Designing a minibinder against ErpA

The chemical problem at this site is to complement greasy and charged groups that lie side by side. Our target, the iron-sulfur cluster insertion protein ErpA from Alphaproteobacteria, presents arginines and methionines on a helix, aromatic rings on strands, and acidic residues around a loop. Every structure and every verdict on binding here comes from computation, and nothing has been measured.

The target sequence: MSLAENSTVENGSPAPSTGGRTFGLSESAAKRITRMLTMEEHGETKFMRVAVEGGGCSGFQYDFGFDDEVKEDDHTFVSHGVTVVVDDTSLDLLNGGELDYVEELLGAYFQVTNPNASSSCGCGTSFSI

Our starting binder, a helical protein of 82 residues: EIEELAQKAIDFAIQNAGNNKIAFMDAALNFVERYFDDEVVEEAHDFLRDFFSTISTKGFFEEFKKAFIKFIKKAKEKKKKK

Folding the sequences together gives this model.
């Protein structure tokens, strides 16, 4: 009998290739997302989506929110038991990055750490390559 | 004042996380969790759900902030009457 820890049943469940690209969640972000989803209406069917949009001070903007529909061009990642979804185009720009949850004296916020960014605008929500 | 702190907390979150629904929801919930009891936290969740069910356009930052400060004022007054 094979070891059970190596058994993952994904029969008939094709996933688009990431091509070695990754995006993750810190432990603190995963915990916060879990708490927020327990308060969301139908939160058990939702996940965090992280995307990059054109625009902003430096040419690109981060966006994130809860969504319940996985599309043909989406890539799904699981970190600390929590699902994050990134579309194929956004993954190119986010590759190797991570969504973190930062707690400071005045408040807390979600923050994207993006190794591909060469600069960020003073608002902290935009970047360039 | 608690209202001033609430305004600063929302402004802080928007500056760091951007002008989006999750940033507003998280900032408001985090603030209430820090300064109020679990009953008010549940009321804050209801407030957030109701607000975002009726407002769907980007650029609602000032409307949200006004509504949240009003919520905080009411929560503060309930606490005083105990």
């Amino acid at each position: 009998m094979s070891l059970a820890e190596n058994s993952t049943v994904e029969n008939g469940s094709p996933a688009p290739s990431t091509g070695g690209r990754t995006f993750g969640l810190s432990e603190s972000a995963a915990k916060r997302i879990t708490r927020m989803l327990t308060m969301e209406e139908h939160g058990e069917t939702k996940f965090m989506r992280v995307a990059v949009e054109g625009g902003g001070c430096s040419g690109f903007q981060y966006d994130f929110g809860f969504d319940d529909e996985v599309k043909e061009d989406d890539h799904t990642f699981v970190s600390h038991g929590v699902t994050v979804v990134v579309d194929d185009t956004s993954l190119d720009l986010l590759n190797g990055g991570e969504l973190d949850y930062v707690e400071e004296l005045l408040g807390a916020y979600f923050q994207v750490t993006n190794p591909n960014a060469s600069s960020s605008c003073g608002c902290g929500t935009s970047f360039s390559i | 004042e608690i209202e001033e702190l609430a305004q600063k907390a929302i402004d802080f979150a928007i500056q760091n996380a951007g002008n989006n629904k999750i940033a507003f929801m998280d900032a408001a919930l985090n603030f209430v969790e820090r300064y109020f009891d679990d009953e008010v936290v549940e009321e804050a969740h209801d407030f957030l759900r109701d607000f975002f069910s009726t407002i769907s356009t980007k650029g609602f930052f000032e409307e949200f902030k006004k509504a949240f400060i009003k919520f905080i004022k009411k929560a503060k007054e309930k606490k005083k009457k105990k």

All mutations are in the binder. Each design is compared with the working design, the best so far, which stays in place unless I say otherwise.

1. Tryptophan in place of Asp26, with glutamine in place of Arg34, is predicted to diminish binding. Asp26 had paired with target Arg32 and hydrogen-bonded to target Tyr101, while Arg34 bonded to the target's backbone at Glu104 and Leu105. The mutant cannot be placed reliably, so crowding by tryptophan is only a guess.

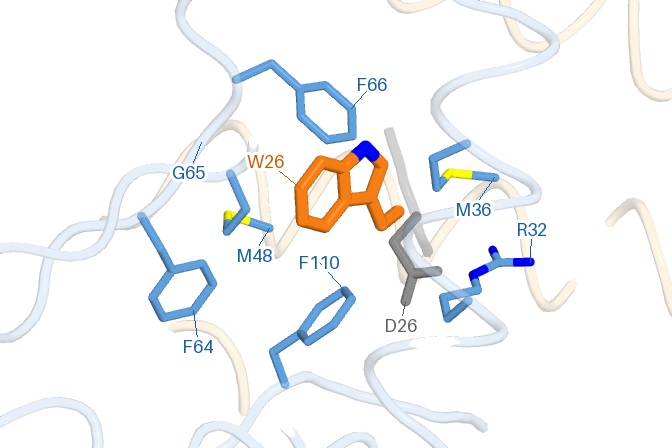
Tryptophan in place of Asp26 near target Arg32, Met36 and Phe110, with the old side chain gray, the new one orange and target residues blue. Each close-up shows one of several predicted models, with close polar atoms joined by dashes; the description keeps to bonds found in a majority of the models.

2. Glycine in place of Ala13 leaves predicted binding about the same. Alanine only grazes target Ala108, and glycine grazes target Tyr109, so little is at stake.

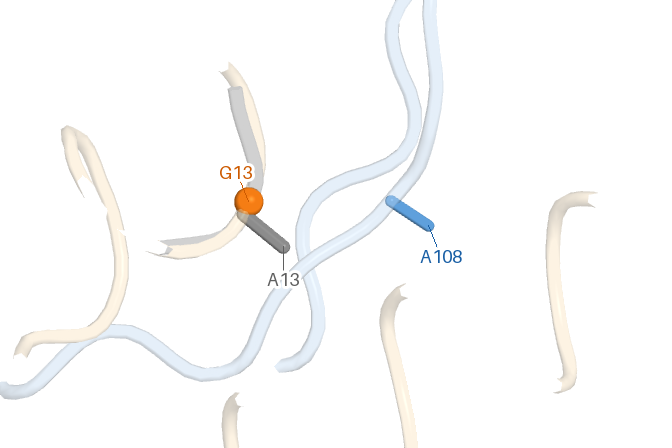
Glycine in place of Ala13, beside target Ala108.

3. With glutamine in place of Asp26 and aspartate in place of Leu29, predicted binding is much weaker. We remove the charge facing target Arg32 and put a charge where leucine lay against target Met39. Either could be costly, and no dependable arrangement emerges to tell us which.

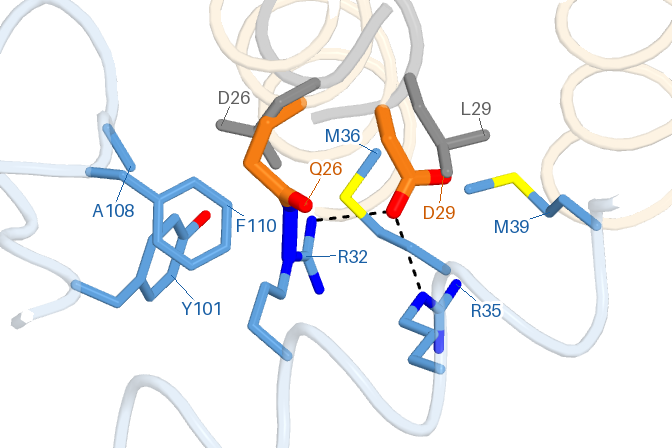
Glutamine in place of Asp26 and aspartate in place of Leu29, with target Arg32, Met39 and Tyr101.

4. Lysine in place of Asn16, together with glutamate in place of His45, is predicted to boost binding. Lysine rests on target Tyr109, as asparagine did. Glutamate gives up histidine's hydrogen bond to the backbone of target Met39, but still touches that residue and gains a salt bridge to target Arg35. We cannot divide the credit, and both mutations enter the working design.

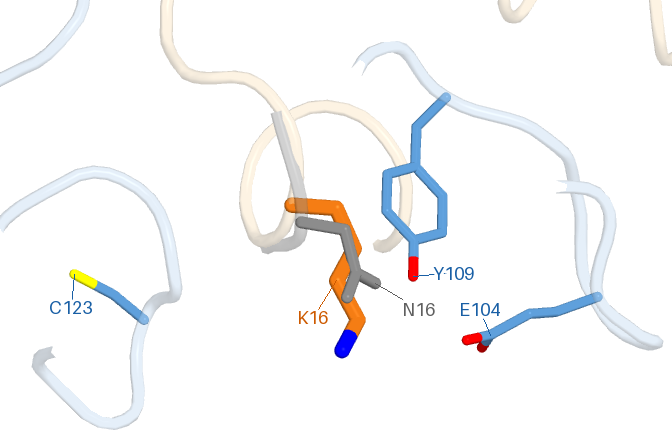
Lysine in place of Asn16, with target Glu104, Tyr109 and Cys123.

5. Isoleucine in place of Ala17 and tyrosine in place of Arg49 are computed to be unfavorable together. Tyrosine trades a hydrogen bond to the backbone of target Met39 for contacts with target Glu40 and Glu41. Isoleucine loses alanine's faint contacts with the target's aromatic rings, perhaps because it fits poorly there.

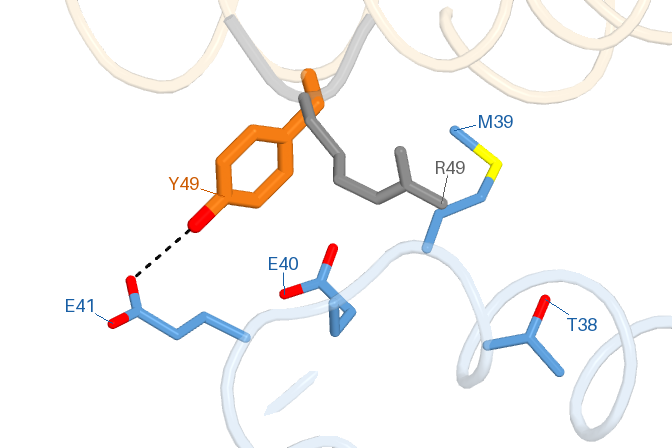
Tyrosine in place of Arg49, with target Met39, Glu40 and Glu41.

6. Proline in place of Leu48 is predicted to destabilize the complex. Leucine sits against target Met39, which proline scarcely reaches, and proline may also distort the binder's third helix. New contacts elsewhere do not compensate.

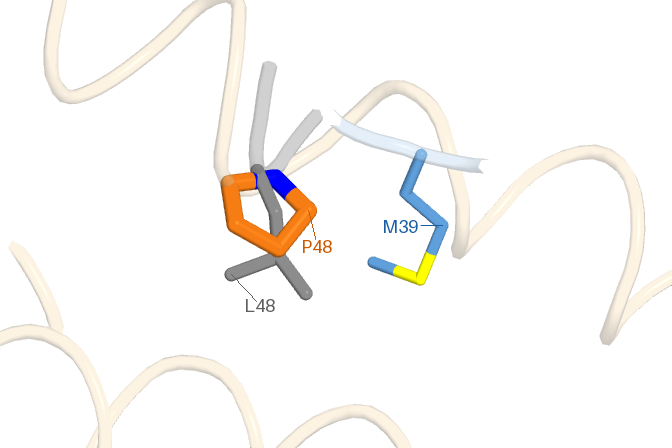
Proline in place of Leu48, beside target Met39.

7. Arginine in place of Gln15 makes no real difference to predicted binding. Both side chains only brush target Cys123, and the added charge finds no partner.

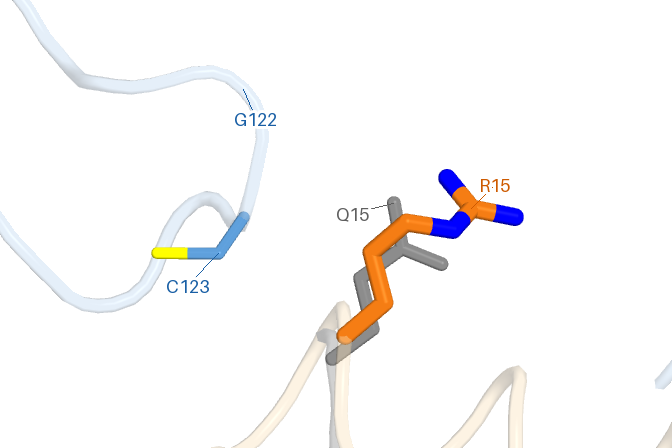
Arginine in place of Gln15, near target Gly122 and Cys123.

8. The design with leucine in place of Phe12 and serine in place of Ala17 is predicted to bind better. Leucine touches less of the target's loop but keeps target Gly107 and Tyr109. Serine's small hydroxyl reaches the backbone of target Phe110, and binder Asn20 gains a hydrogen bond to target Asp63. Those bonds plausibly help, though neither mutation is tested alone. We carry both forward.

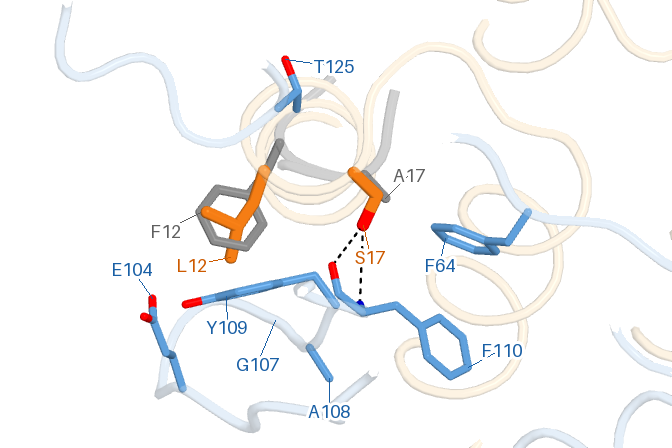
Leucine in place of Phe12 and serine in place of Ala17, with target Gly107, Tyr109 and Phe110.

9. With glutamine in place of Glu45 and lysine in place of Arg49, predicted binding holds steady. The salt bridge to target Arg35 and the backbone bond to target Met39 disappear, while both new side chains lie against that methionine. So the bridge from design 4 appears dispensable, at least in this pairing.

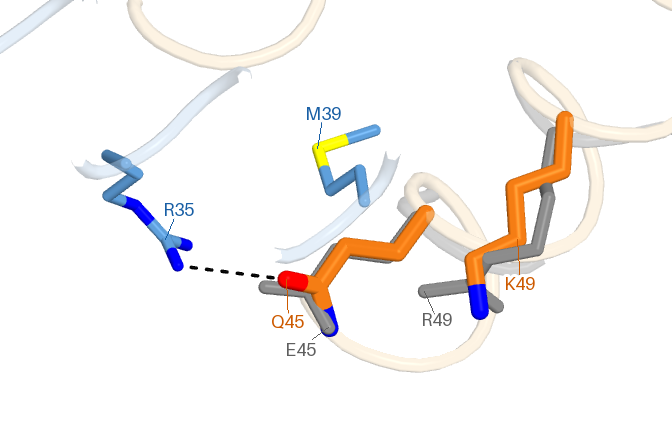
Glutamine in place of Glu45 and lysine in place of Arg49, with target Arg35 and Met39.

10. Lysine in place of Asn30 is computed to be roughly neutral. It swaps a hydrogen bond to target Tyr101 for a salt bridge to target Glu103. However, binder Arg34 loses its own bridge to that glutamate, and the lysine sits near the positive target Arg32, so gains and losses may cancel.

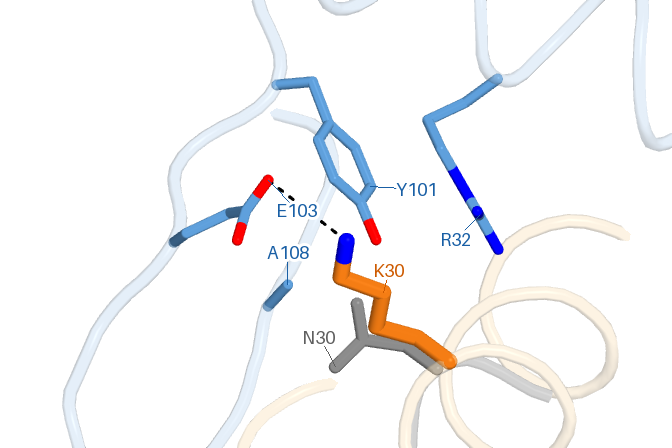
Lysine in place of Asn30, with target Arg32, Tyr101 and Glu103.

11. Tyrosine in place of Arg34, with serine in place of Lys58, leaves predicted binding essentially unchanged. Position 58 has no lasting target contact either way. Tyrosine abandons arginine's salt bridge to target Glu103 and its bonds to the target's loop backbone, and the contacts do not explain why this costs so little.

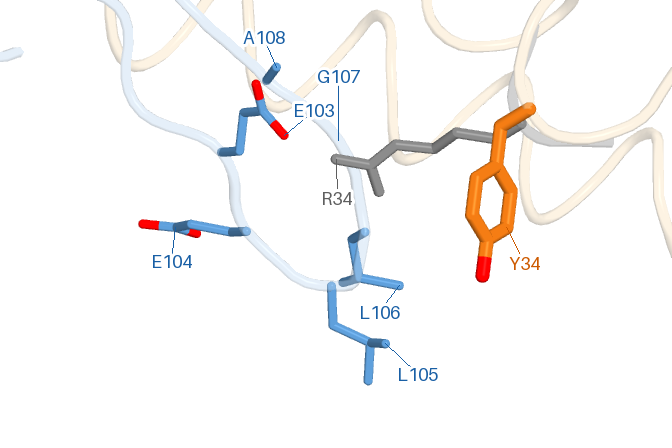
Tyrosine in place of Arg34, beside the target stretch from Glu103 to Ala108.

12. Glutamate in place of Leu29 is predicted to diminish binding. Leucine had covered target Arg35 and Met36. Glutamate forms a salt bridge with the arginine and touches target Met39, while binder Arg49 loses its backbone bond there. I infer that this methionine-rich patch prefers hydrocarbon to a carboxylate, which also fits design 3.

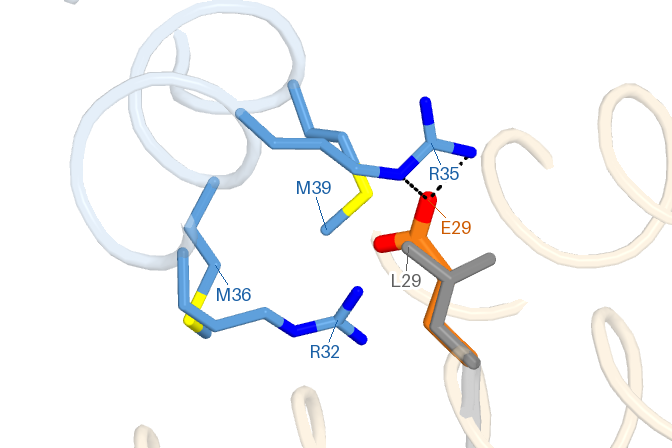
Glutamate in place of Leu29, with target Arg35, Met36 and Met39.

13. For histidine in place of Lys16, predicted binding is about level. The ring takes over the contact with target Tyr109, and binder Ser17 loses its backbone hydrogen bond without evident penalty.

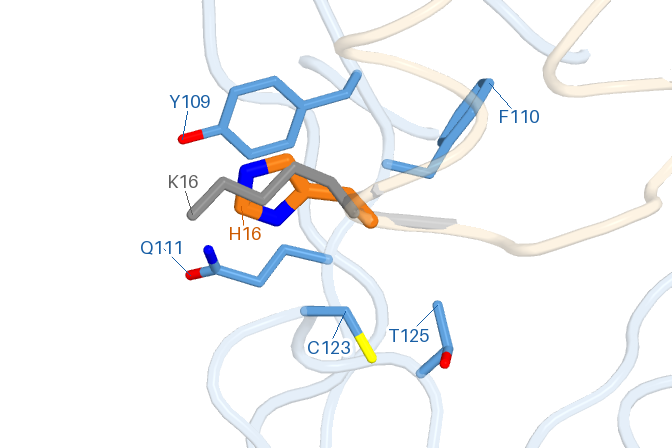
Histidine in place of Lys16, with target Tyr109, Phe110 and Gln111.

14. Serine in place of Asp26 is predicted to stabilize the complex. The salt bridge to target Arg32 gives way to hydrogen bonds, the bond to target Tyr101 remains, and serine nestles against target Met36. Nearby, binder Ala23 gains contact with target Phe64 as binder Ile22 loses it. A small neutral group may be easier to bury here than a charge while still satisfying its polar neighbors. This becomes the working design.

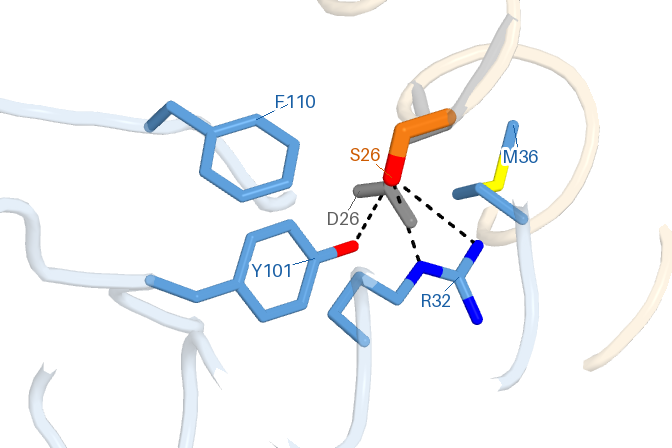
Serine in place of Asp26, with target Arg32, Met36, Tyr101 and Phe110.

15. Isoleucine in place of Lys16 is computed to be strongly unfavorable. It still meets target Tyr109, but binder Leu12, Ser17 and Arg34 lose contacts with target Gly107, Phe110 and Glu103, respectively. Histidine also cost us the Ser17 bond, so that loss alone is unlikely to be the cause. Branching close to the backbone may shift the fit more widely.

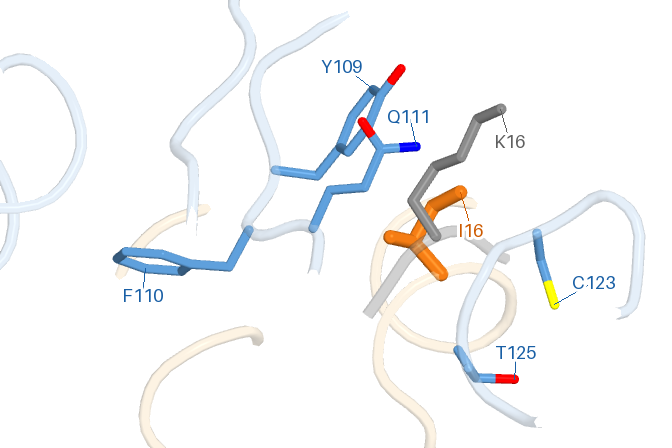
Isoleucine in place of Lys16, with target Tyr109, Phe110 and Gln111.

16. With arginine in place of Lys16 and valine in place of Ser17, the binder is predicted to bind worse. Arginine adds a salt bridge to target Glu104. Valine leans on target Tyr109 but has no hydroxyl for the backbone of target Phe110, and binder Leu12 leaves target Gly107. As in design 5, a branched residue at 17 is suspect, though never isolated.

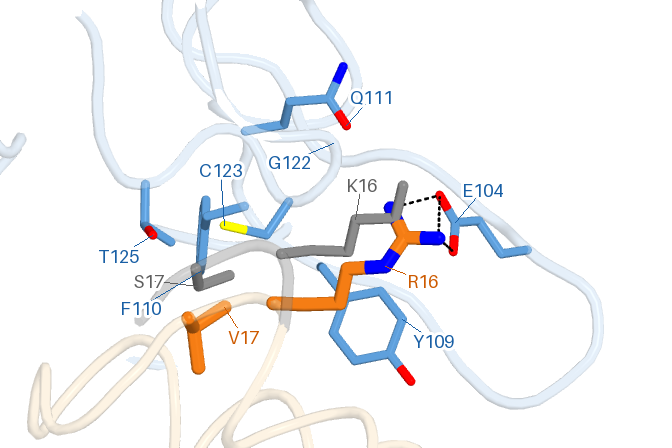
Arginine in place of Lys16 and valine in place of Ser17, with target Glu104, Tyr109 and Phe110.

17. Asparagine in place of Lys81 has no appreciable effect on predicted binding. Neither residue, at the end of the binder's fourth helix, makes lasting contact with the target.

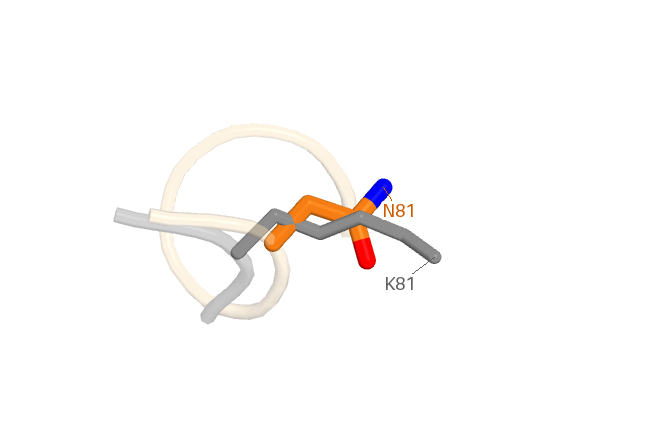
Asparagine in place of Lys81, with no target residue close enough to show.

The best overall is design 14, which carries Leu12, Lys16, Ser17, Ser26 and Glu45. It is predicted to bind far better than the starting binder, and its interface is modelled with confidence.

Its sequence: EIEELAQKAIDLAIQKSGNNKIAFMSAALNFVERYFDDEVVEEAEDFLRDFFSTISTKGFFEEFKKAFIKFIKKAKEKKKKK

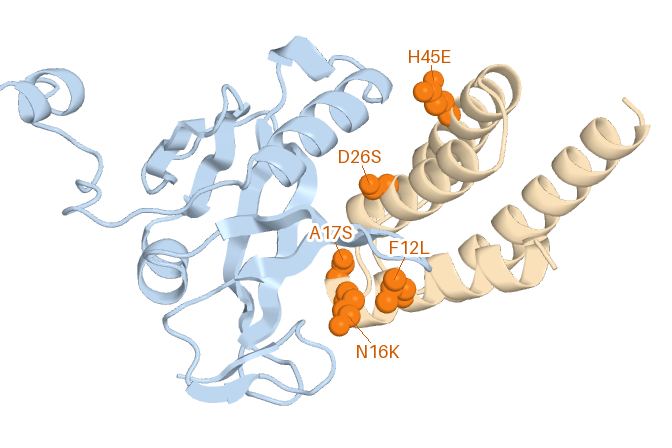
The final complex, with the target pale blue, the binder pale orange and the side chains that differ from the start as orange spheres.

So what does this target want? The predictions favor a small, neutral hydrogen-bonding residue at binder position 26, facing target Arg32 and Tyr101, and leucines at 29 and 48, by the target's methionines. Along the binder's first helix, they favor leucine at 12 paired with serine at 17, and lysine or histidine at 16, against target Tyr109. Binder Asn20, Ile22 and Ala23 meet the target's strand and Glu33 pairs with its arginines, although none of these is varied here.

Salt bridges alone are a poor guide: those from binder positions 34 and 45 appear replaceable, and adding one does not guarantee a predicted gain. The predictions argue against an acid at 29, proline at 48, isoleucine at 16 and, more tentatively, larger side chains at 26 or branched ones at 17.